# Mutating a minibinder against a Penicillium thioesterase domain-containing protein

This site on a thioesterase domain-containing protein from Penicillium poses a mixed chemical problem. An exposed strand offers backbone hydrogen bonds, while the helices and loops around it interleave nonpolar side chains with charged ones. A binder has to cover the greasy surface without leaving buried polar groups unpaired.

Target sequence: MASKSVLEIESLIDNHPMIQDLRKRGKFVEYRGYEDYPQDLREQNLTAGPLTGPQMIPIAPYVFVNQAEKSLVEILYLGNHVSGYPGIIHGGLLATILDEGLGWCCFPFLPGKAGATVALDLQFINPLSTDSYMVLKAQVTSVVERKAFVEGHIETLPENGDPVLIAKARATFVAPRNMKLG

Starting 74-residue minibinder: GITVTSADPNTLSITFDEDDLDRVFDENASEEDLDLLALYTAFFPNSFMPGPGMDPNDENAQKIIRLFRRLRDR

Predicted complex (target, then binder):
């Protein structure tokens, strides 16, 4: 089974109607995930380091942030070397991606623009096949002082038809008082 | 500490005691508190990592980086 090249993966994303719509509306600022990580910490970070590569996570995530709505959309491709049961993406990786994406969604609105996860509530709904695209969508539901509440989910990115819901999450992030802003 | 529970077959809840948070995320954390931080990062490794668009040379990012380097270098 041949893996897709980075160019093939990125071309499909760039030409997908959902991504074109996000770019057209002008309400989202676009980033690539992992690229701003300090290299020495990135090298051992599970997703941004060792799992970034062919047959695993071949591209840095496309990330779209709407600050007015406090929402985030993330697109990834997941290869066949990040499975649990063969052909099915490992649920622990989905959990890691949800923690990561929901955090990215709310950190700009916390003191110090950072936070620590204190709760991650997951619901696994449908399996996600290997060698496929995924879309994470997150929304801050509330920010109270040093605490943010975020919900989100992972769905498929079909060329045609409706996405399939894969997993849902709710998370709570807190900006610790002792890690002051600088 | 960390608590893991499951209310239904397809759900999973992972929580960290908020009362421990300020103690472990402290520049003056004791060795015992750094042990708890290590356990924390095993579950939530991306807390405090710079998000998309964040400048890694930012003062707050550098403080986070120094804390994690202390943990790595133990």
């Amino acid at each position: 089974m041949a893996s897709k090249s980075v160019l093939e993966i990125e071309s499909l994303i760039d030409n997908h109607p959902m991504i074109q719509d996000l770019r057209k509306r002008g309400k989202f600022v676009e980033y690539r995930g992992y690229e701003d990580y300090p290299q020495d910490l990135r090298e051992q970070n599970l997703t941004a380091g060792p799992l970034t590569g062919p047959q695993m996570i071949p591209i840095a995530p496309y990330v779209f942030v709407n600050q007015a709505e406090k929402s985030l959309v993330e697109i990834l491709y997941l290869g066949n070397h990040v499975s649990g049961y063969p052909g099915i993406i490992h649920g622990g990786l989905l959990a890691t991606i949800l923690d990561e994406g929901l955090g990215w969604c709310c950190f700009p609105f916390l003191p110090g623009k950072a936070g620590a996860t204190v709760a991650l509530d997951l619901q696994f709904i449908n399996p996600l096949s290997t060698d496929s695209y995924m879309v994470l969508k997150a929304q801050v539901t509330s920010v109270v002082e040093r605490k943010a509440f975020v919900e989100g989910h992972i769905e498929t990115l079909p060329e045609n038809g409706d996405p399939v819901l894969i997993a849902k999450a709710r998370a709570t992030f807190v900006a610790p008082r002792n890690m002051k802003l600088g | 500490g960390i608590t893991v529970t499951s209310a239904d077959p397809n759900t999973l809840s992972i929580t960290f005691d908020e009362d421990d948070l300020d103690r472990v995320f402290d520049e003056n954390a004791s060795e015992e508190d750094l042990d708890l931080l290590a356990l924390y990062t095993a579950f939530f490794p991306n807390s405090f990592m710079p998000g998309p668009g964040m400048d890694p040379n930012d003062e707050n990012a550098q403080k986070i980086i120094r804390l994690f380097r202390r943990l790595r270098d133990r």

All structures and binding effects described here are computed, not measured.

## Y40F/F48L/F68Y

Y40F/F48L/F68Y leaves predicted target engagement comparable to that of the starting design. In the binder's second helix, Phe40 lacks the hydroxyl that bonds to the backbone of target Thr117, but lies against Ala116 and Thr117. Binder Leu48, in a loop, keeps the backbone pairing with target Gly115, and binder Tyr68, in the third helix, still touches target Leu41. The mutations are not kept.

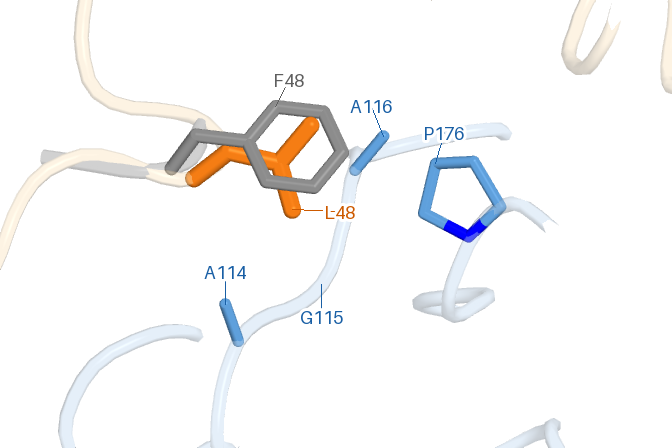
F48L beside target Ala114, Gly115, Ala116 and Pro176, with the old side chain gray, the new one orange and target residues blue. In every panel, a dashed line is a polar contact in that particular model; the text counts only contacts that most of the models share.

## E18Y/Y40H/M49V

The predicted binding outcome for E18Y/Y40H/M49V is a loss against the starting design, which stays. In the binder's first helix, Tyr18 gives up glutamate's salt bridge to target Lys147 and hydrogen-bonds to target Arg146. Binder His40 retains the bond to target Thr117, while the shorter loop residue Val49 reaches target Tyr37 but no longer Leu41. The lost charge pair and the thinner packing could both contribute.

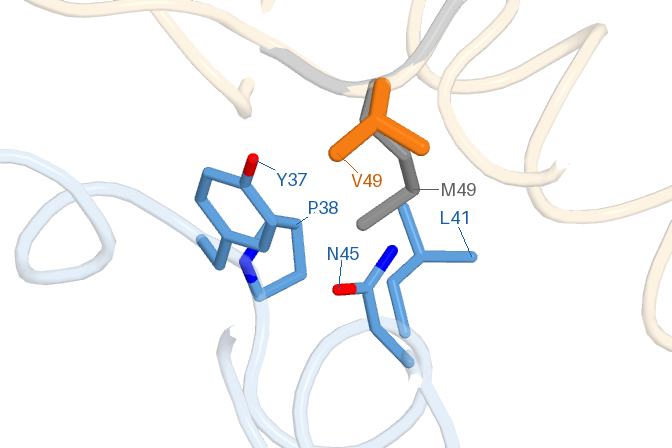
M49V with target Tyr37, Pro38, Leu41 and Asn45.

## E18F

E18F alone is expected to yield a far looser binder than the starting design, and is dropped. The ring rests against target Val118 and Lys147 but cannot form a salt bridge, and binder Leu21 loses touch with Val118. Nonpolar contact appears to be a poor substitute for a carboxylate beside this lysine.

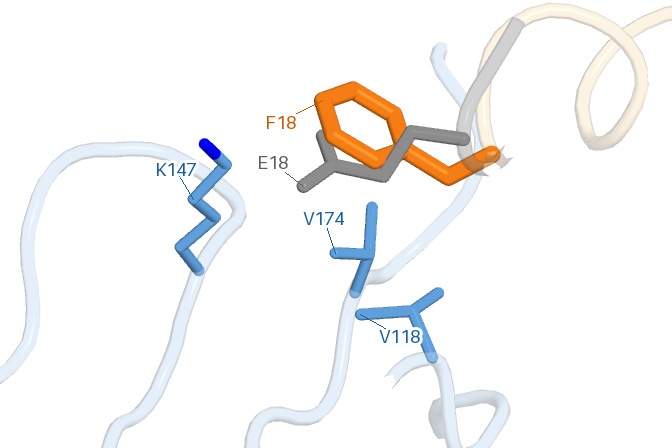
E18F with target Val118, Lys147 and Val174.

## Y40H

In the Y40H mutant, modelled recognition of the target is better, making it the best design so far. Histidine keeps the hydrogen bond to the backbone of target Thr117 without tyrosine's packing there. In the following loop, binder Phe44 gains contact with target Asp99, and the backbone of binder Pro45 bonds to target Asn45. The smaller ring may let this loop settle closer.

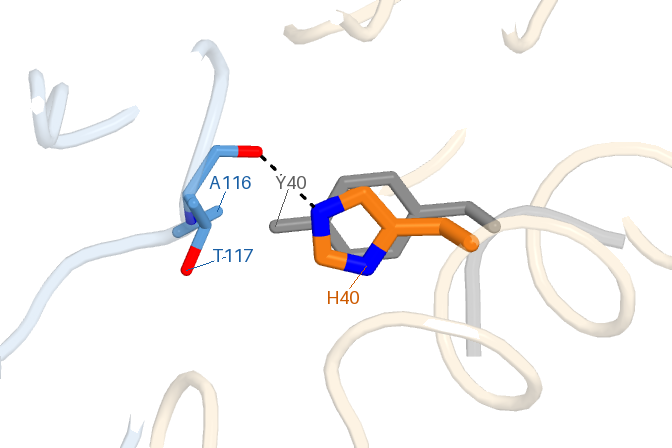
Y40H with target Ala116 and Thr117.

## F16Y/F44R/M49Y

F16Y/F44R/M49Y sharply reduces predicted engagement relative to the Y40H design and is discarded. Binder Tyr16, on the second strand, adds contact with target Thr117 and Val118, and binder Tyr49 with target Pro38. Binder Arg44 bonds to the Thr117 backbone as binder His40 lets go, and it abandons phenylalanine's contacts with target Asp99 and Leu120. Losing that ring is a plausible cause, though it is not isolated here.

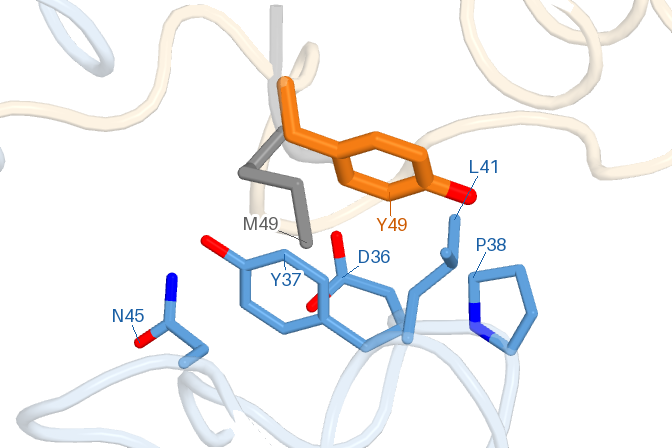
M49Y with target Asp36, Tyr37, Pro38, Leu41 and Asn45.

## L12V

The computed outcome for L12V, against the best design so far, is a wash. This binder strand position pairs with target Leu122 through its backbone, and valine preserves both that bond and the side-chain contact. Either aliphatic residue seems adequate, and the mutant is not adopted.

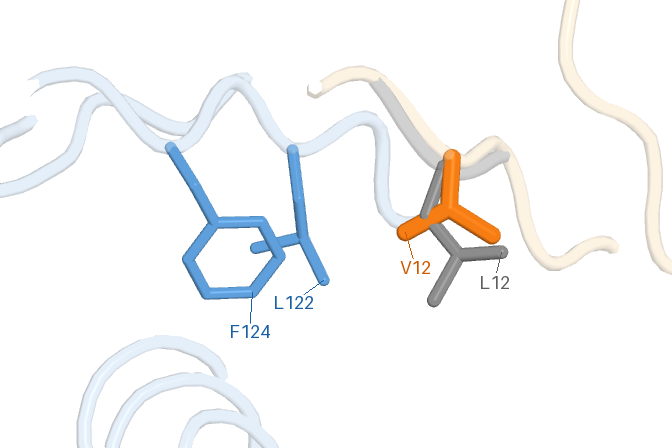
L12V with target Leu122 and Phe124.

## N60F/F68Y

N60F/F68Y yields a binder predicted to match the Y40H design, which stays. In the binder's third helix, Phe60 spreads beyond target Met179 and Lys180 to Gly112, Ala114 and Leu181, while binder Tyr68 remains on target Leu41. The broader footprint brings no evident benefit.

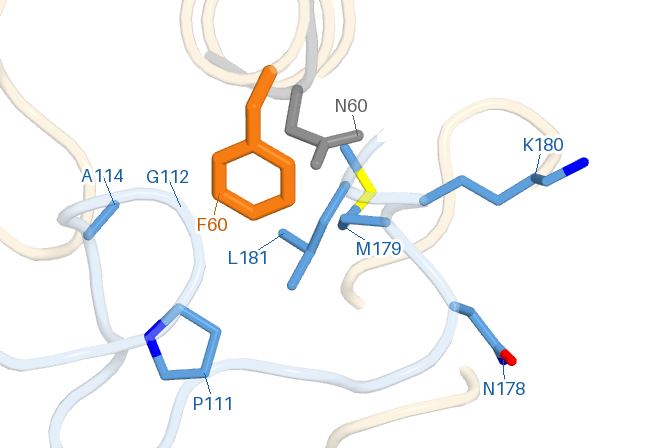
N60F with target Gly112, Ala114, Met179, Lys180 and Leu181.

## F44M/M49I

In the F44M/M49I mutant, predicted recognition is far poorer than in the best design so far, and neither mutation is kept. Binder Ile49 still meets target Tyr37. Binder Met44 holds on to target Thr117 but loses Asp99 and Leu120, and the bond from binder Pro45 to target Asn45 disappears. A flexible chain may fill this space less well than a flat ring.

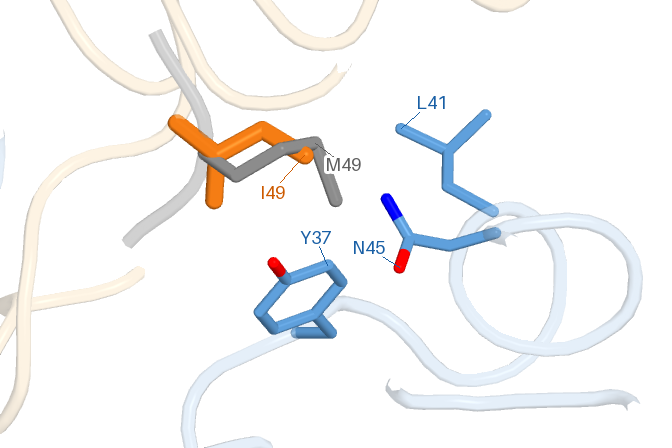
M49I with target Tyr37, Leu41 and Asn45.

## F44H

F44H on its own greatly reduces modelled engagement relative to the Y40H design, so phenylalanine stays. Histidine touches the same target residues, Asp99, Thr117 and Leu120, and even hydrogen-bonds to Asp99, although binder Pro45 again loses its bond. The position seems to need a large nonpolar ring, perhaps because burying a polar one costs more than the new bond repays.

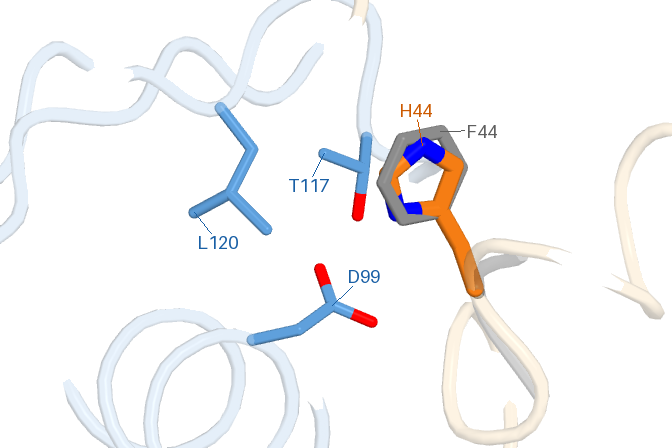
F44H with target Asp99, Thr117 and Leu120.

## H40M/N60M

The predicted outcome for H40M/N60M is a large loss against the best design so far, and the pair is rejected. Binder Met40 makes no lasting contact, so the bond to target Thr117 goes, along with the loop contacts that arrived with histidine. Binder Met60 trades target Lys180 for Gly112. Position 40 is the likelier cause, since position 60 accommodates phenylalanine in N60F/F68Y.

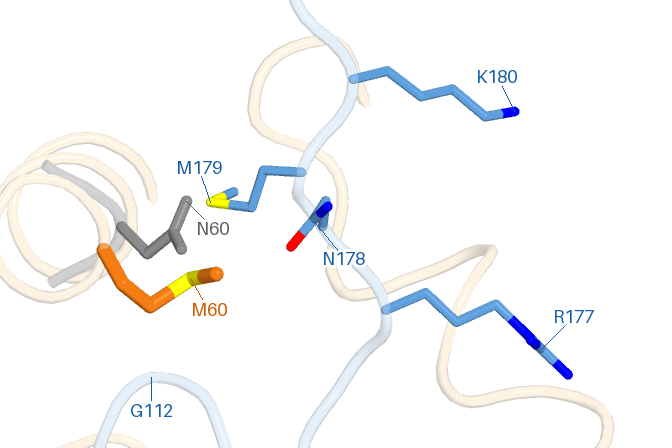
N60M with target Gly112, Met179 and Lys180.

## I14F/F16M/F44K

I14F/F16M/F44K, applied to the Y40H design, is expected to give a much looser binder and is not retained. Binder Phe14 and Met16 keep their strand pairing and add side-chain contact with target Leu120 and Val118, respectively. Binder Lys44 reaches only target Thr117, to which binder His40 no longer bonds. This fits a need for phenylalanine at 44, though the strand mutations may contribute.

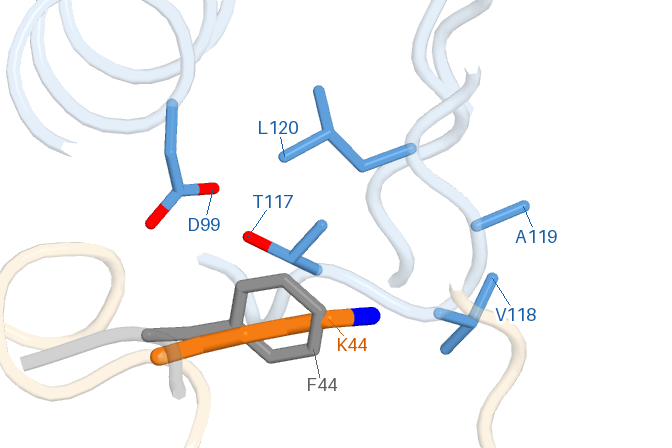
F44K with target Asp99 and Thr117 through Leu120.

## F16E/D58Y/R72K

In the F16E/D58Y/R72K mutant, computed recognition is poorer, and the Y40H design stands. Binder Glu16 keeps its backbone bond but puts a charge against nonpolar target Val118. In the binder's third helix, Tyr58 only grazes target Gly112, and Lys72 loses arginine's salt bridge to target Asp40. Binder His40 also releases target Thr117, leaving no single clear cause.

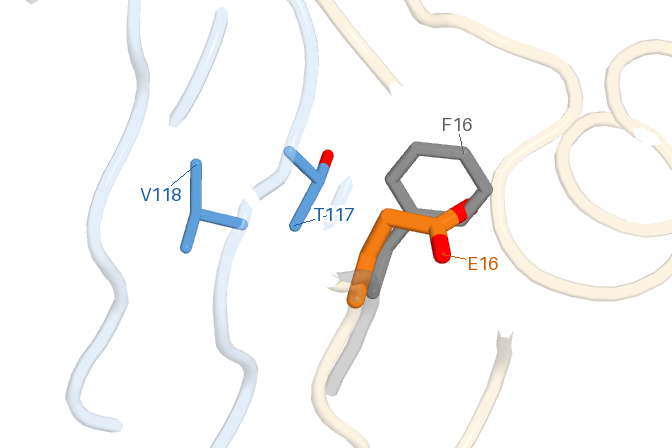
F16E with target Thr117 and Val118.

## E18W/I65M

E18W/I65M lowers predicted engagement relative to the best design so far and is set aside. Binder Trp18 finds no stable partner, forfeiting target Val118 and the Lys147 salt bridge. Binder Met65, in the third helix, touches target Pro38 and Leu41 as isoleucine does, so suspicion falls on the missing glutamate.

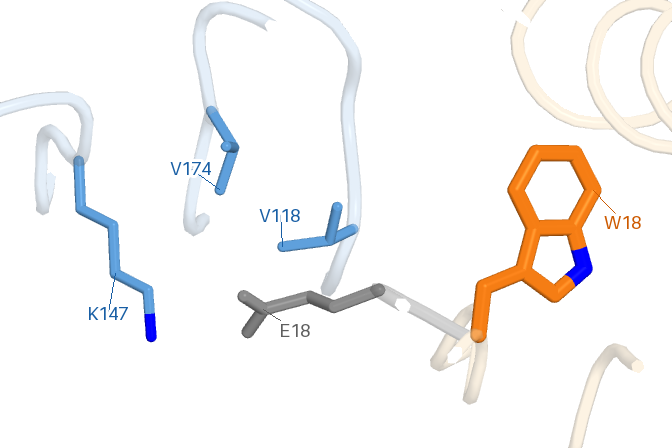
E18W with target Val118, Lys147 and Val174.

## F68R

The modelled outcome for F68R is about even with the Y40H design, which remains in place. Arginine lies against target Leu41 as phenylalanine does, presumably through its aliphatic stem. This contact appears undemanding.

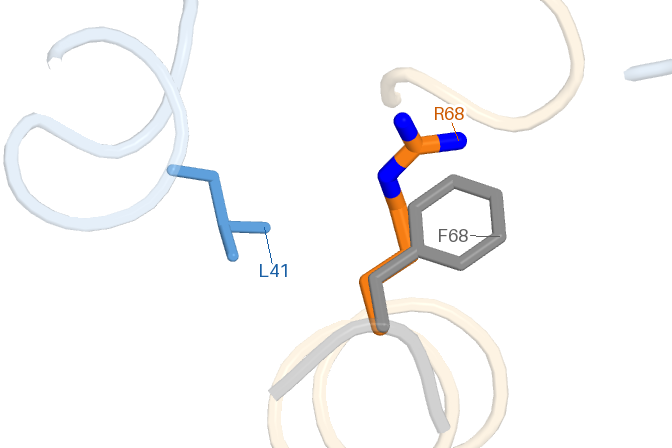
F68R with target Leu41.

## S13T/F48M/G51P

S13T/F48M/G51P, added to Y40H, yields a binder predicted to be tighter, and it becomes the best design so far. Binder Thr13 preserves the strand's hydrogen bond to target Asp121, and binder Met48 keeps phenylalanine's partners. Where binder Gly51 merely brushes target Trp104, proline nestles against Trp104, Phe107 and Pro108. Covering this nonpolar patch, and perhaps stiffening the loop, could explain the gain, but none of the mutations is tested alone.

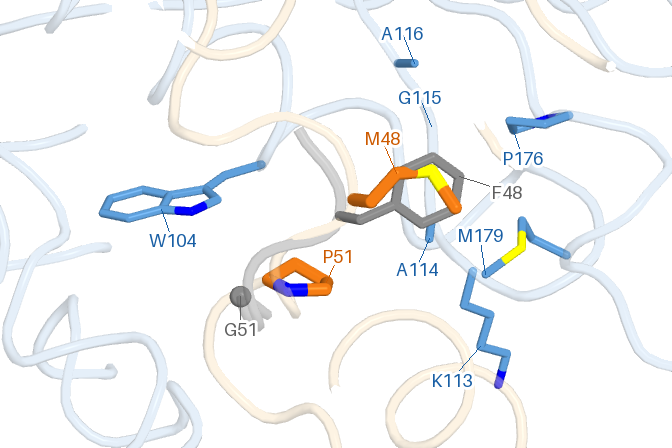
F48M and G51P with target Trp104, Lys113 through Ala116, Pro176 and Met179.

## L12V/P56L

In the L12V/P56L mutant, predicted recognition is better than in the best design so far, and both mutations are kept. Binder Val12 holds its contacts with target Leu122. In the binder's loop, Pro56 only skims target Asp36, whereas leucine lies against target Pro38 and Leu181. The gain comes despite binder Arg72 losing its salt bridge to target Asp40. L12V alone is neutral, which points to P56L, although that comparison uses an earlier background.

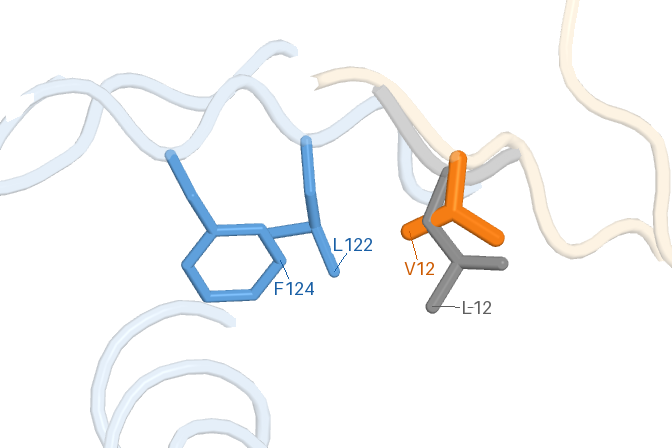
L12V with target Leu122 and Phe124.

## L12V/S13T/Y40H/F48M/G51P/P56L together

The best design overall carries these six mutations and is predicted to bind far better than the start, with a confidently modelled interface.

Final sequence: GITVTSADPNTVTITFDEDDLDRVFDENASEEDLDLLALHTAFFPNSMMPPPGMDLNDENAQKIIRLFRRLRDR

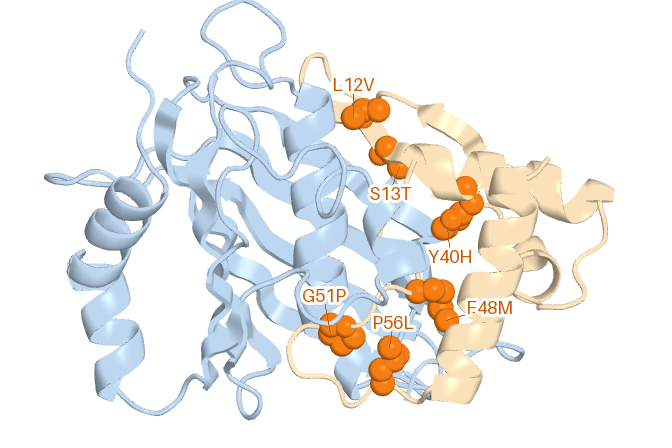
The final complex, with the target pale blue, the binder pale orange and side chains that differ from the start as orange spheres.

## What this target wants from a binder

The predictions favor a binder strand, around positions 12 to 16, paired through its backbone with target Val118, Leu120 and Leu122. Beside it, they favor binder Glu18 opposite target Lys147, a compact hydrogen-bonding His40 at the backbone of target Thr117, and a nonpolar Phe44 ring against target Asp99 and Leu120. The favored loop is hydrophobic, with binder Met48 near target Pro176, Pro51 on the target's Trp104 patch, and Leu56 against target Pro38 and Leu181, though these arrive in combinations.

Binder position 12 accepts leucine or valine, and position 68 takes an aromatic residue or arginine. The changes to avoid are aromatic residues at 18 and polar, charged or flexible replacements for Phe44. Methionine at 40 and glutamate at 16 are also suspect, although neither is tested alone.